Designing a minibinder for a thioredoxin-like fold protein

The target is a thioredoxin-like fold domain-containing protein from Planctomycetota.

Target sequence: MLEVIALLAVLGDGPGFFERGEVDFWNTRRRRAEPAAELWADSTAPPTVRRLLETPTAENARAYLAWQEARMSRLRTAMAAVEAARGPAPVLYFSREGCRWCALQEEELRDLEVTRVPPGSPLWERYGVTVTPTLVVDGKVLRGYTPRAALMKEMRRE

Starting binder sequence: QYVEKVDFDGKPRRVRSPSGRVLTAAFTRDDDGIISLEADSEEGMEALNEALNNDEFDLLEIIQ

Backbone model:
């Protein structure tokens, strides 16, 4: 966003490449020297972006930031809907022989569908597992013993 | 002074958790770099596990 403002400043008095003669050889359109408007001449730019480019004030910058935050919120909602449509990811269980807490963890995993990761699997390094027991639920790494109530809470996070 | 910086030799050590709980624990590391933890009480194991669950293992402080 600061880069957008800096881009607007750079476009103001650039060399002749925005002063019509050279620019038109690519499309031969838009003869007026409005550098910021020409960069966003494609009308797909959101109104807050166009307004900021045309009139770079603190007020218009704040409007752009508010729009961007709302857009990110909408994207987060859409991604949650996509993940819900996919269903839950498998639960990965990392354990080792002779691990006291792993024996306790095994009791909490009774009747749950888990993928038991064998020794030597690249998944140990991929998830940064250095302590057992470790569970991975929907990409979240739960290091140490996880009681069944906490595990069920993580599995229900939708 | 912190657990991450000591030799993981299995000797019992007095440790303070990030939440302020004091316990006696032993730490070992196998050839694959996997750390095994053992406390001498259930309260101690809970304190270690709390630190692991919060990704605070490197904040365990050796008191001795």
């Amino acid at each position: 966003m600061l880069e957008v403002i800096a881009l607007l400043a750079v476009l103001g008095d650039g060399p002749g490449f925005f002063e019509r003669g050279e620019v038109d050889f690519w499309n031969t359109r838009r003869r007026r020297a409005e550098p910021a408007a020409e960069l966003w001449a494609d009308s797909t730019a959101p109104p807050t972006v166009r307004r900021l480019l045309e009139t770079p004030t603190a007020e218009n910058a704040r409007a752009y930031l508010a729009w961007q935050e709302a857009r990110m919120s909408r994207l987060r909602t859409a991604m949650a809907a996509v993940e819900a449509a996919r269903g839950p990811a498998p639960v990965l269980y990392f354990s080792r022989e002779g691990c006291r807490w792993c024996a306790l963890q095994e009791e909490e995993l009774r009747d749950l569908e888990v993928t038991r990761v064998p020794p030597g699997s690249p998944l140990w390094e991929r998830y940064g597992v250095t302590v057992t027991p470790t569970l991975v639920v929907d990409g979240k790494v739960l290091r140490g013993y996880t009681p069944r109530a906490a595990l069920m809470k993580e599995m229900r996070r939708e | 002074q912190y657990v991450e910086k000591v030799d993981f030799d299995g000797k019992p050590r007095r440790v303070r958790s990030p939440s302020g709980r004091v316990l006696t624990a032993a730490f070992t590391r196998d050839d694959d770099g996997i750390i095994s933890l053992e406390a001498d009480s259930e309260e101690g194991m809970e304190a270690l596990n709390e630190a692991l669950n919060n990704d605070e293992f490197d904040l365990l402080e050796i008191i001795q």

All structures and binding outcomes here are computed predictions, and nothing has been measured.

1. Binder Ile34 sits in the third strand, with no contacts to assign because the starting design cannot be placed reliably on the target. What's the verdict on Ile34Val? Unfavourable, with weaker predicted binding. The variant's placement is also uncertain, so contacts cannot explain the loss.

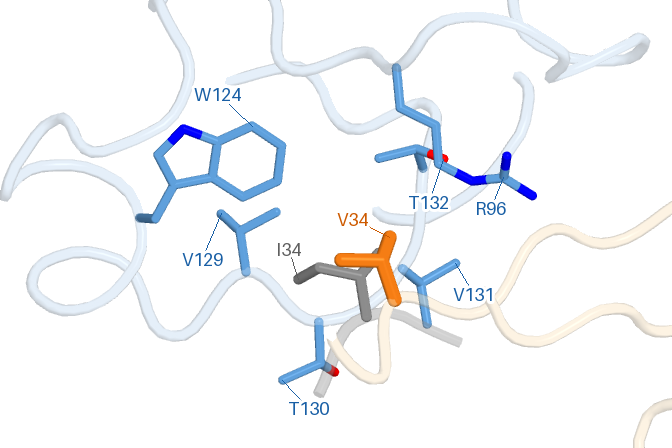
Ile34Val near target Arg96, Trp124 and Val131, with the old side chain gray, the new one orange and target residues blue. Here and below, any dashes link polar atoms that lie close in one sampled model; the text counts only contacts that most of the models share.

2. Would you expect Ile34Phe, which puts an aromatic ring at the same position, to loosen the binder's hold? Yes, the modelled hold loosens. No dependable binding arrangement emerges to show why both a smaller and a larger side chain fall short.

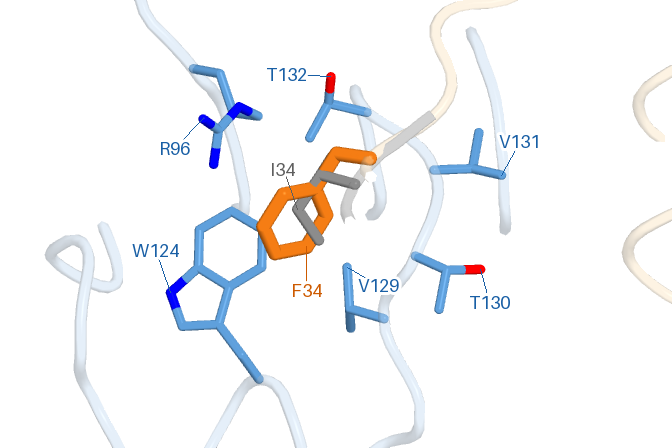
Ile34Phe near target Arg96, Trp124 and Val131.

3. Does Ile34Val/Met45Trp, pairing valine with a bulky ring in the binder's first helix, reduce how well it holds the target? Yes, the predicted hold is reduced, and the placement stays unresolved. Valine alone is already unfavourable, so the tryptophan's part is unclear.

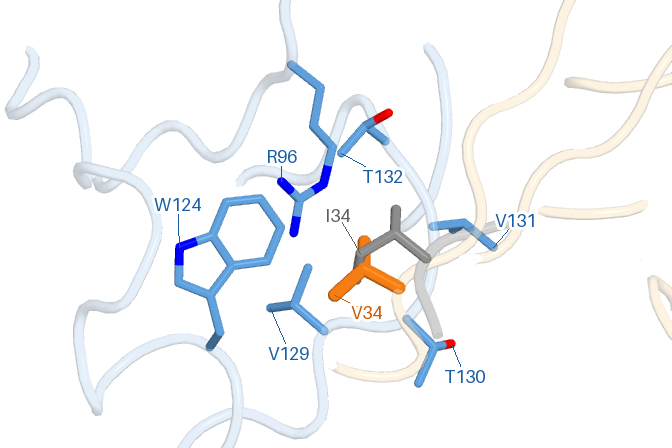
Ile34Val in the double variant, near target Arg96, Trp124 and Val131.

4. Leu52Ser trades a hydrophobic side chain in the binder's first helix for a small polar one. Which way does affinity shift? Downward; computed affinity drops, and the starting design remains the running best. There are still no trustworthy contacts to supply a reason.

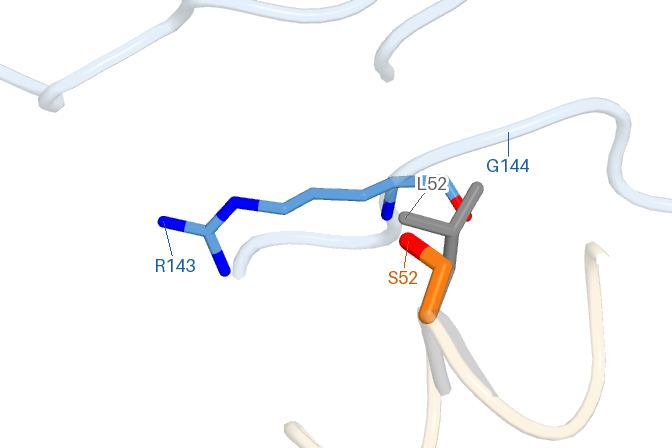
Leu52Ser near target Arg143 and Gly144, with the old binder laid onto the new pose.

5. Binder Ser36 is a small polar residue in the third strand, with no established partner. Assuming the Ser36Ile variant were built, would it beat the running best? Most likely, yes: predicted binding improves, and the replacement is carried forward. The binder now has a defined position, with Ile36 against target Arg96 and Cys99. Its branched hydrocarbon probably supplies nonpolar contact that serine cannot.

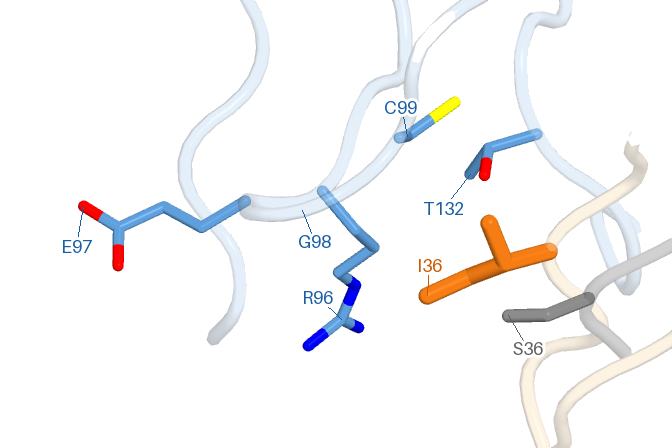
Ser36Ile near target Arg96, Cys99 and Thr132.

6. Binder Val22, in the second strand, makes no consistent target contact, while Glu38, in the third, forms a salt bridge with target Arg100 and hydrogen-bonds to its backbone. If Val22Glu/Glu38Asp went in, would the complex be more or less stable? Much more stable, by prediction, and both replacements join the running best. Glu22 finds no steady partner. Asp38 keeps the salt bridge and both touches and hydrogen-bonds to target Trp101, while binder Leu37 gains packing against target Thr132. The shorter acid plausibly fits better, though neither replacement is tested alone.

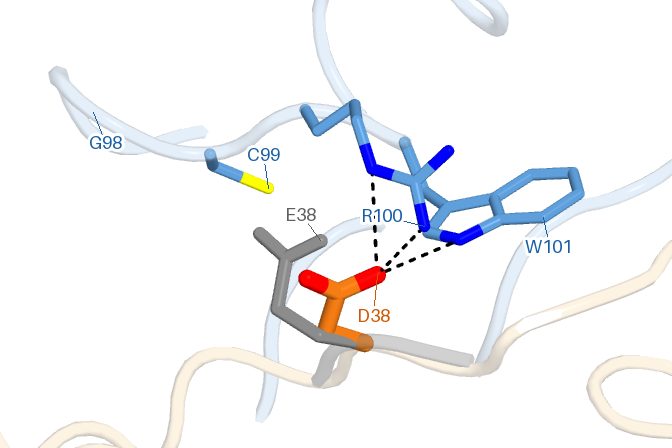
Glu38Asp near target Arg100 and Trp101.

7. Binder Asp38 now engages target Arg100 and Trp101. What's the verdict on Asp38Gln? Strongly unfavourable, with far weaker predicted binding. The binder no longer settles into a reliable position. Glutamine is longer and uncharged, so the forfeited salt bridge is a likely cause.

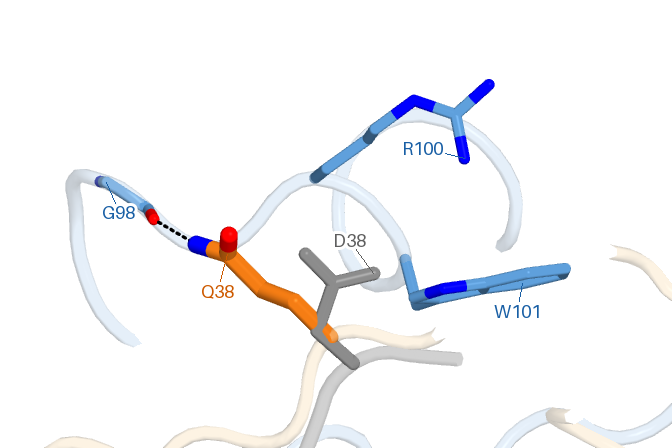
Asp38Gln near target Gly98, Arg100 and Trp101.

8. Binder Leu23, in the second strand, has no lasting contact with the target. Would you expect Leu23Phe to loosen the hold? No, the modelled hold tightens, and this becomes the running best. Phe23 has no steady target partner either, and binder Asp38 loses its packing against target Trp101 while keeping the hydrogen bond. The contacts do not explain the gain; an effect on the binder's own fold is possible.

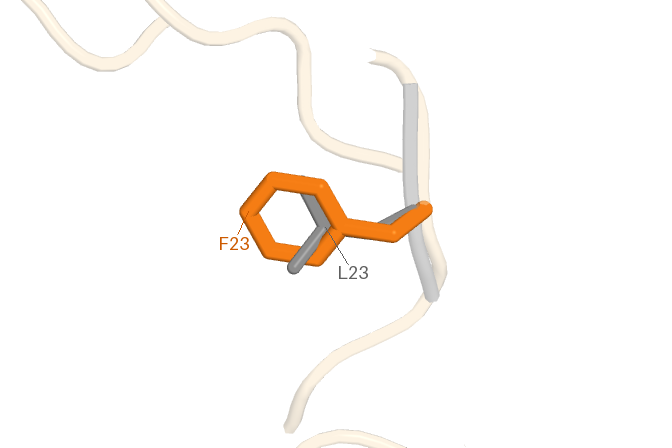
Leu23Phe, with no target residue close enough to be drawn.

9. Binder Asp32, in a loop, forms a salt bridge with target Arg96, and binder Met45 rests against target Trp101 and Tyr145. Does Asp32Gln/Met45Leu reduce the hold? Yes, the predicted hold is greatly reduced. Gln32 makes only a hydrogen bond to Arg96, while Leu45 still meets both rings. Binder Leu37 loses its backbone bond and packing with target Thr132, and binder Ala39 its backbone bond to Trp101. The missing charge, the branched leucine or both could be responsible.

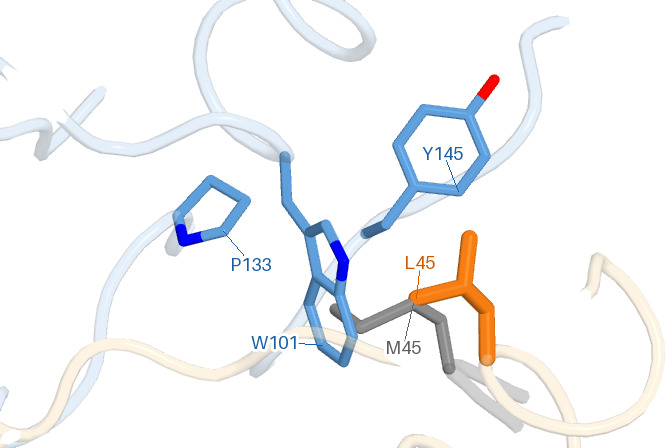
Met45Leu near target Trp101, Pro133 and Tyr145.

10. Binder Leu37, in the third strand, lies against target Val131 and Thr132 and shares a backbone hydrogen bond with the latter. In which direction does Leu37Asp shift affinity? Sharply downward, by prediction. Asp37 only grazes target Trp101, Val131 and Thr132. A short, charged side chain probably cannot fill this space and is costly to take out of water.

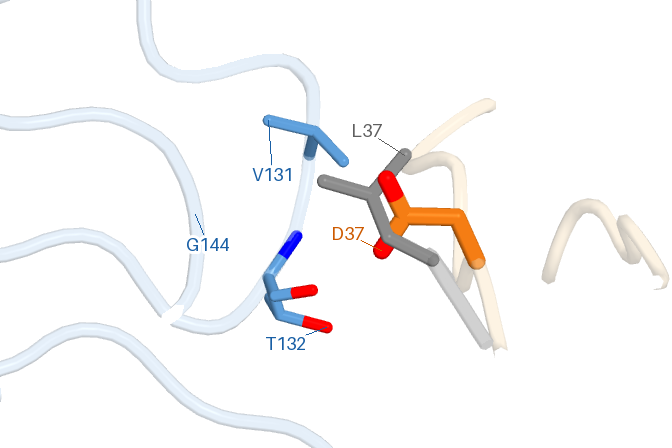
Leu37Asp near target Val131, Thr132 and Gly144.

11. Binder Ile35, in the same strand, pairs backbone to backbone with target Thr130 and Thr132. If built, would Ile35Asp beat the running best? Probably not; it is predicted to fall far short. Asp35 keeps those bonds and touches target Val131, and binder Asp38 gains packing against target Arg100, but binder Leu37 loses its backbone bond and packing with Thr132. Aspartate suits strands poorly and may disturb the neighbouring pairing.

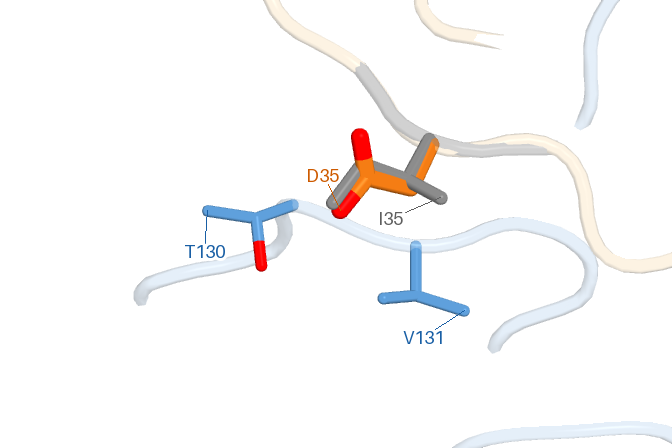
Ile35Asp near target Thr130 and Val131.

12. Binder Asp38 bonds with target Arg100 and Trp101, while Glu42, in the binder's first helix, leans on target Trp101 and Tyr145. With Asp38Tyr/Glu42Trp, would the complex be more or less stable? Far less stable in the prediction, with no dependable placement. Two large rings may crowd the site, and the salt bridge at 38 becomes impossible, but the two replacements' effects cannot be separated.

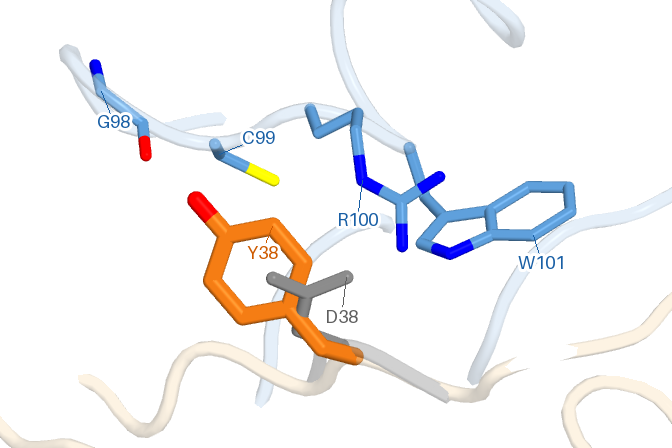
Asp38Tyr near target Arg100 and Trp101, with the variant laid onto the earlier design's pose.

13. Binder Met45 contacts target Trp101 and Tyr145 from the first helix. What's the verdict on Met45Gln? Unfavourable, with weaker computed binding. Gln45 touches both residues and adds a hydrogen bond to Trp101, while binder Leu37 loses packing against target Thr132. The aromatic surface seems to prefer nonpolar methionine to an amide, despite the extra bond.

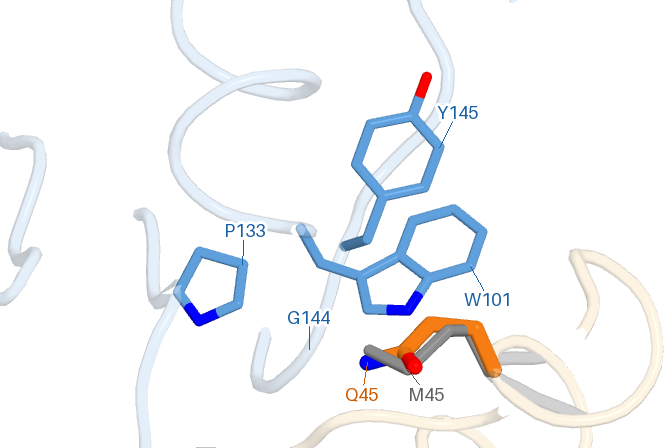
Met45Gln near target Trp101, Pro133 and Tyr145.

14. Binder Glu42 and Met45 both touch target Trp101 and Tyr145. Would you expect Glu42Arg/Met45Ala to loosen the hold? Yes, the modelled hold loosens greatly. Arg42 touches and hydrogen-bonds to Tyr145 but leaves Trp101, while Ala45 still meets both. Binder Glu46 reaches target Pro147 and binder Asn49 rearranges its contacts, but binder Asp38 loses its bond to Trp101 and Leu37 its packing against target Thr132. Poorer coverage of Trp101 may be the cause, through either replacement or both.

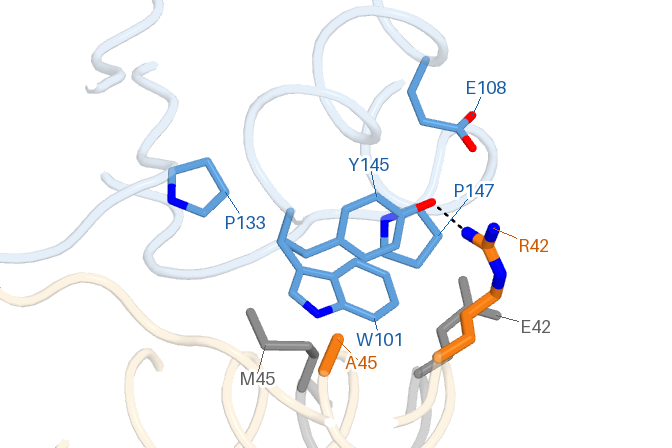
Glu42Arg/Met45Ala near target Trp101, Tyr145 and Pro147.

15. Binder Asn49, in the first helix, touches target Gly144 and hydrogen-bonds to the backbone of target Tyr145. If you don't mind my asking, does Asn49Trp reduce the hold? No, the predicted hold is about the same, and the running best keeps asparagine. Trp49 lies against target Gly144 and Thr146, hydrogen-bonding to the latter, and binder Asn53 reaches target Leu142. Binder Leu37 and Leu52 lose packing against target Thr132 and Val131 respectively, so gains and losses may cancel.

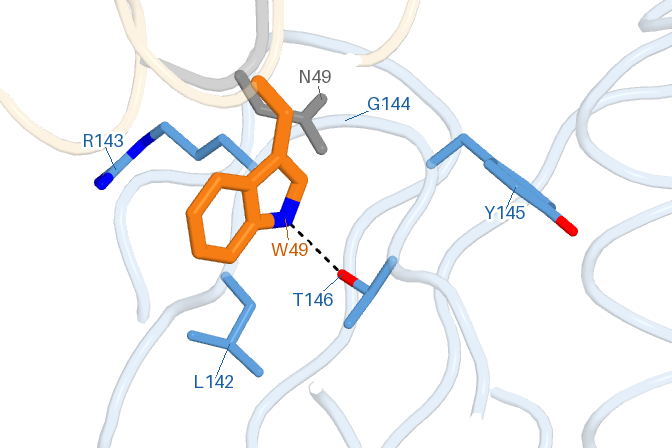
Asn49Trp near target Gly144, Tyr145 and Thr146.

16. Binder Ile35 meets target Thr130 and Thr132 through its backbone. Which way does Ile35Val shift affinity? Neither way; computed affinity is about unchanged, and isoleucine stays. Val35 keeps the same hydrogen bonds, probably because it is also branched near the backbone and well suited to a strand.

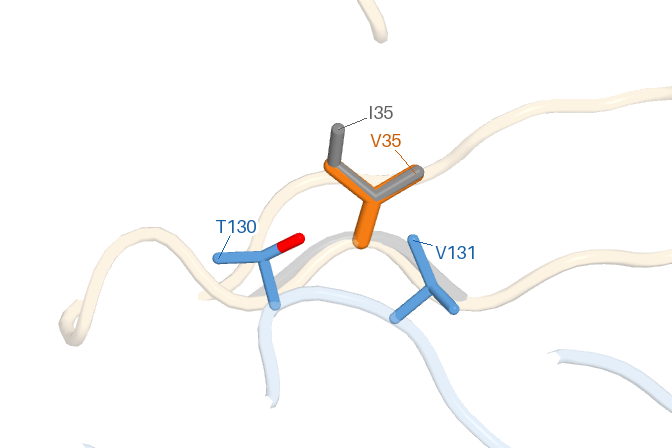
Ile35Val near target Thr130 and Val131.

17. Binder Leu37 covers target Val131 and Thr132 and bonds to the latter's backbone. Assuming Leu37Ala were built, would it beat the running best? Probably not; predicted binding is much weaker. Ala37 only brushes target Trp101, Val131 and Thr132, although binder Asp38 gains packing against target Arg100. Since uncharged alanine suffers as aspartate does, leucine's hydrophobic bulk appears to matter.

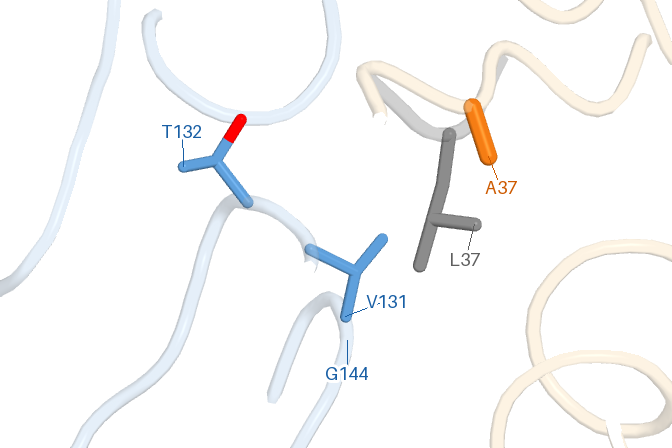
Leu37Ala near target Val131, Thr132 and Gly144.

18. Binder Ile36 rests on target Arg96 and Cys99, and binder Leu52 on target Val131 and Arg143. If Ile36Ser/Leu52Glu went in, would the complex be more or less stable? Much less stable, by prediction, and the binder's position becomes uncertain. Restoring serine undoes the replacement from trial 5 and probably contributes, while the cost of a charge at 52 is not isolated.

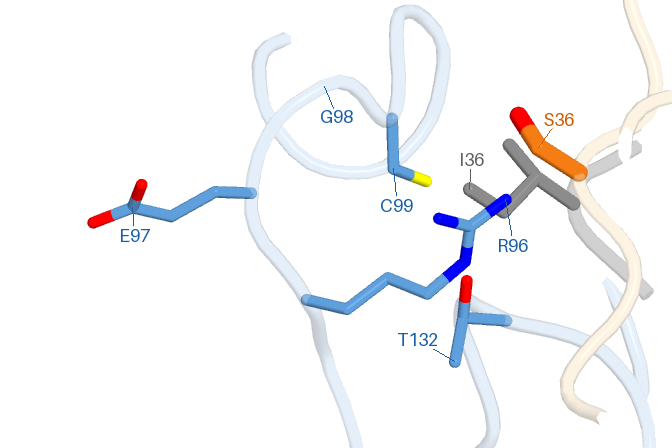
Ile36Ser near target Arg96, Cys99 and Thr132.

19. Binder Ile34 nestles among target Arg96, Trp124, Thr130 and Val131. What's the verdict on Ile34Gln? Strongly unfavourable, with far weaker predicted binding and no reliable placement. A polar amide likely suits this partly hydrophobic pocket poorly. The earlier losses with valine and phenylalanine hint that shape matters too, though those variants had no settled position.

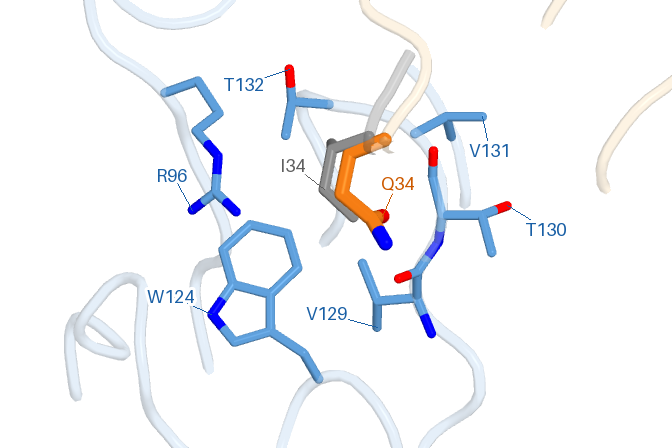
Ile34Gln near target Arg96, Trp124 and Val131, with the variant laid onto the earlier design's pose.

The overall best is the design from trial 8, carrying Val22Glu/Leu23Phe/Ser36Ile/Glu38Asp. It is predicted to bind far better than the start, with a confidently modelled interface.

Final binder sequence: QYVEKVDFDGKPRRVRSPSGREFTAAFTRDDDGIIILDADSEEGMEALNEALNNDEFDLLEIIQ

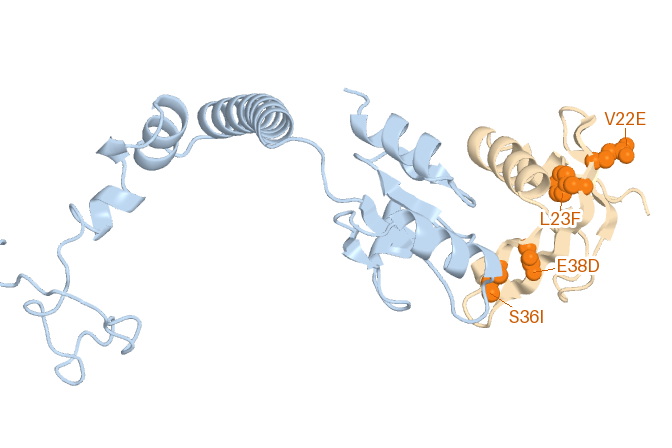
The whole final complex, with the target pale blue, the binder pale orange and side chains that differ from the start as orange spheres.

What does this target want from a binder? The predictions favour a strand whose backbone, at binder positions 35 and 37, pairs with the target's stretch from Thr130 to Thr132. Along it they favour substantial hydrophobic side chains: isoleucine at 34 and 36, leucine at 37, and isoleucine or valine at 35. Acids flank this run, with binder Asp30 and Asp32 meeting target Arg96, and binder Asp38, helped by the Ala39 backbone, engaging target Arg100 and Trp101.

On the binder's helix, the favoured design sets Glu42 and a flexible, nonpolar Met45 against target Trp101 and Tyr145, and Leu52 against target Val131 and Arg143. Binder Asn49 and Asn53 bond to the target backbone, with tryptophan tolerated at 49. Binder Phe23 is favoured for reasons the contacts leave open. The predictions argue against small or polar residues at binder positions 34, 36 and 37, aspartate at 35, glutamine at 45, and giving up the acid at 38.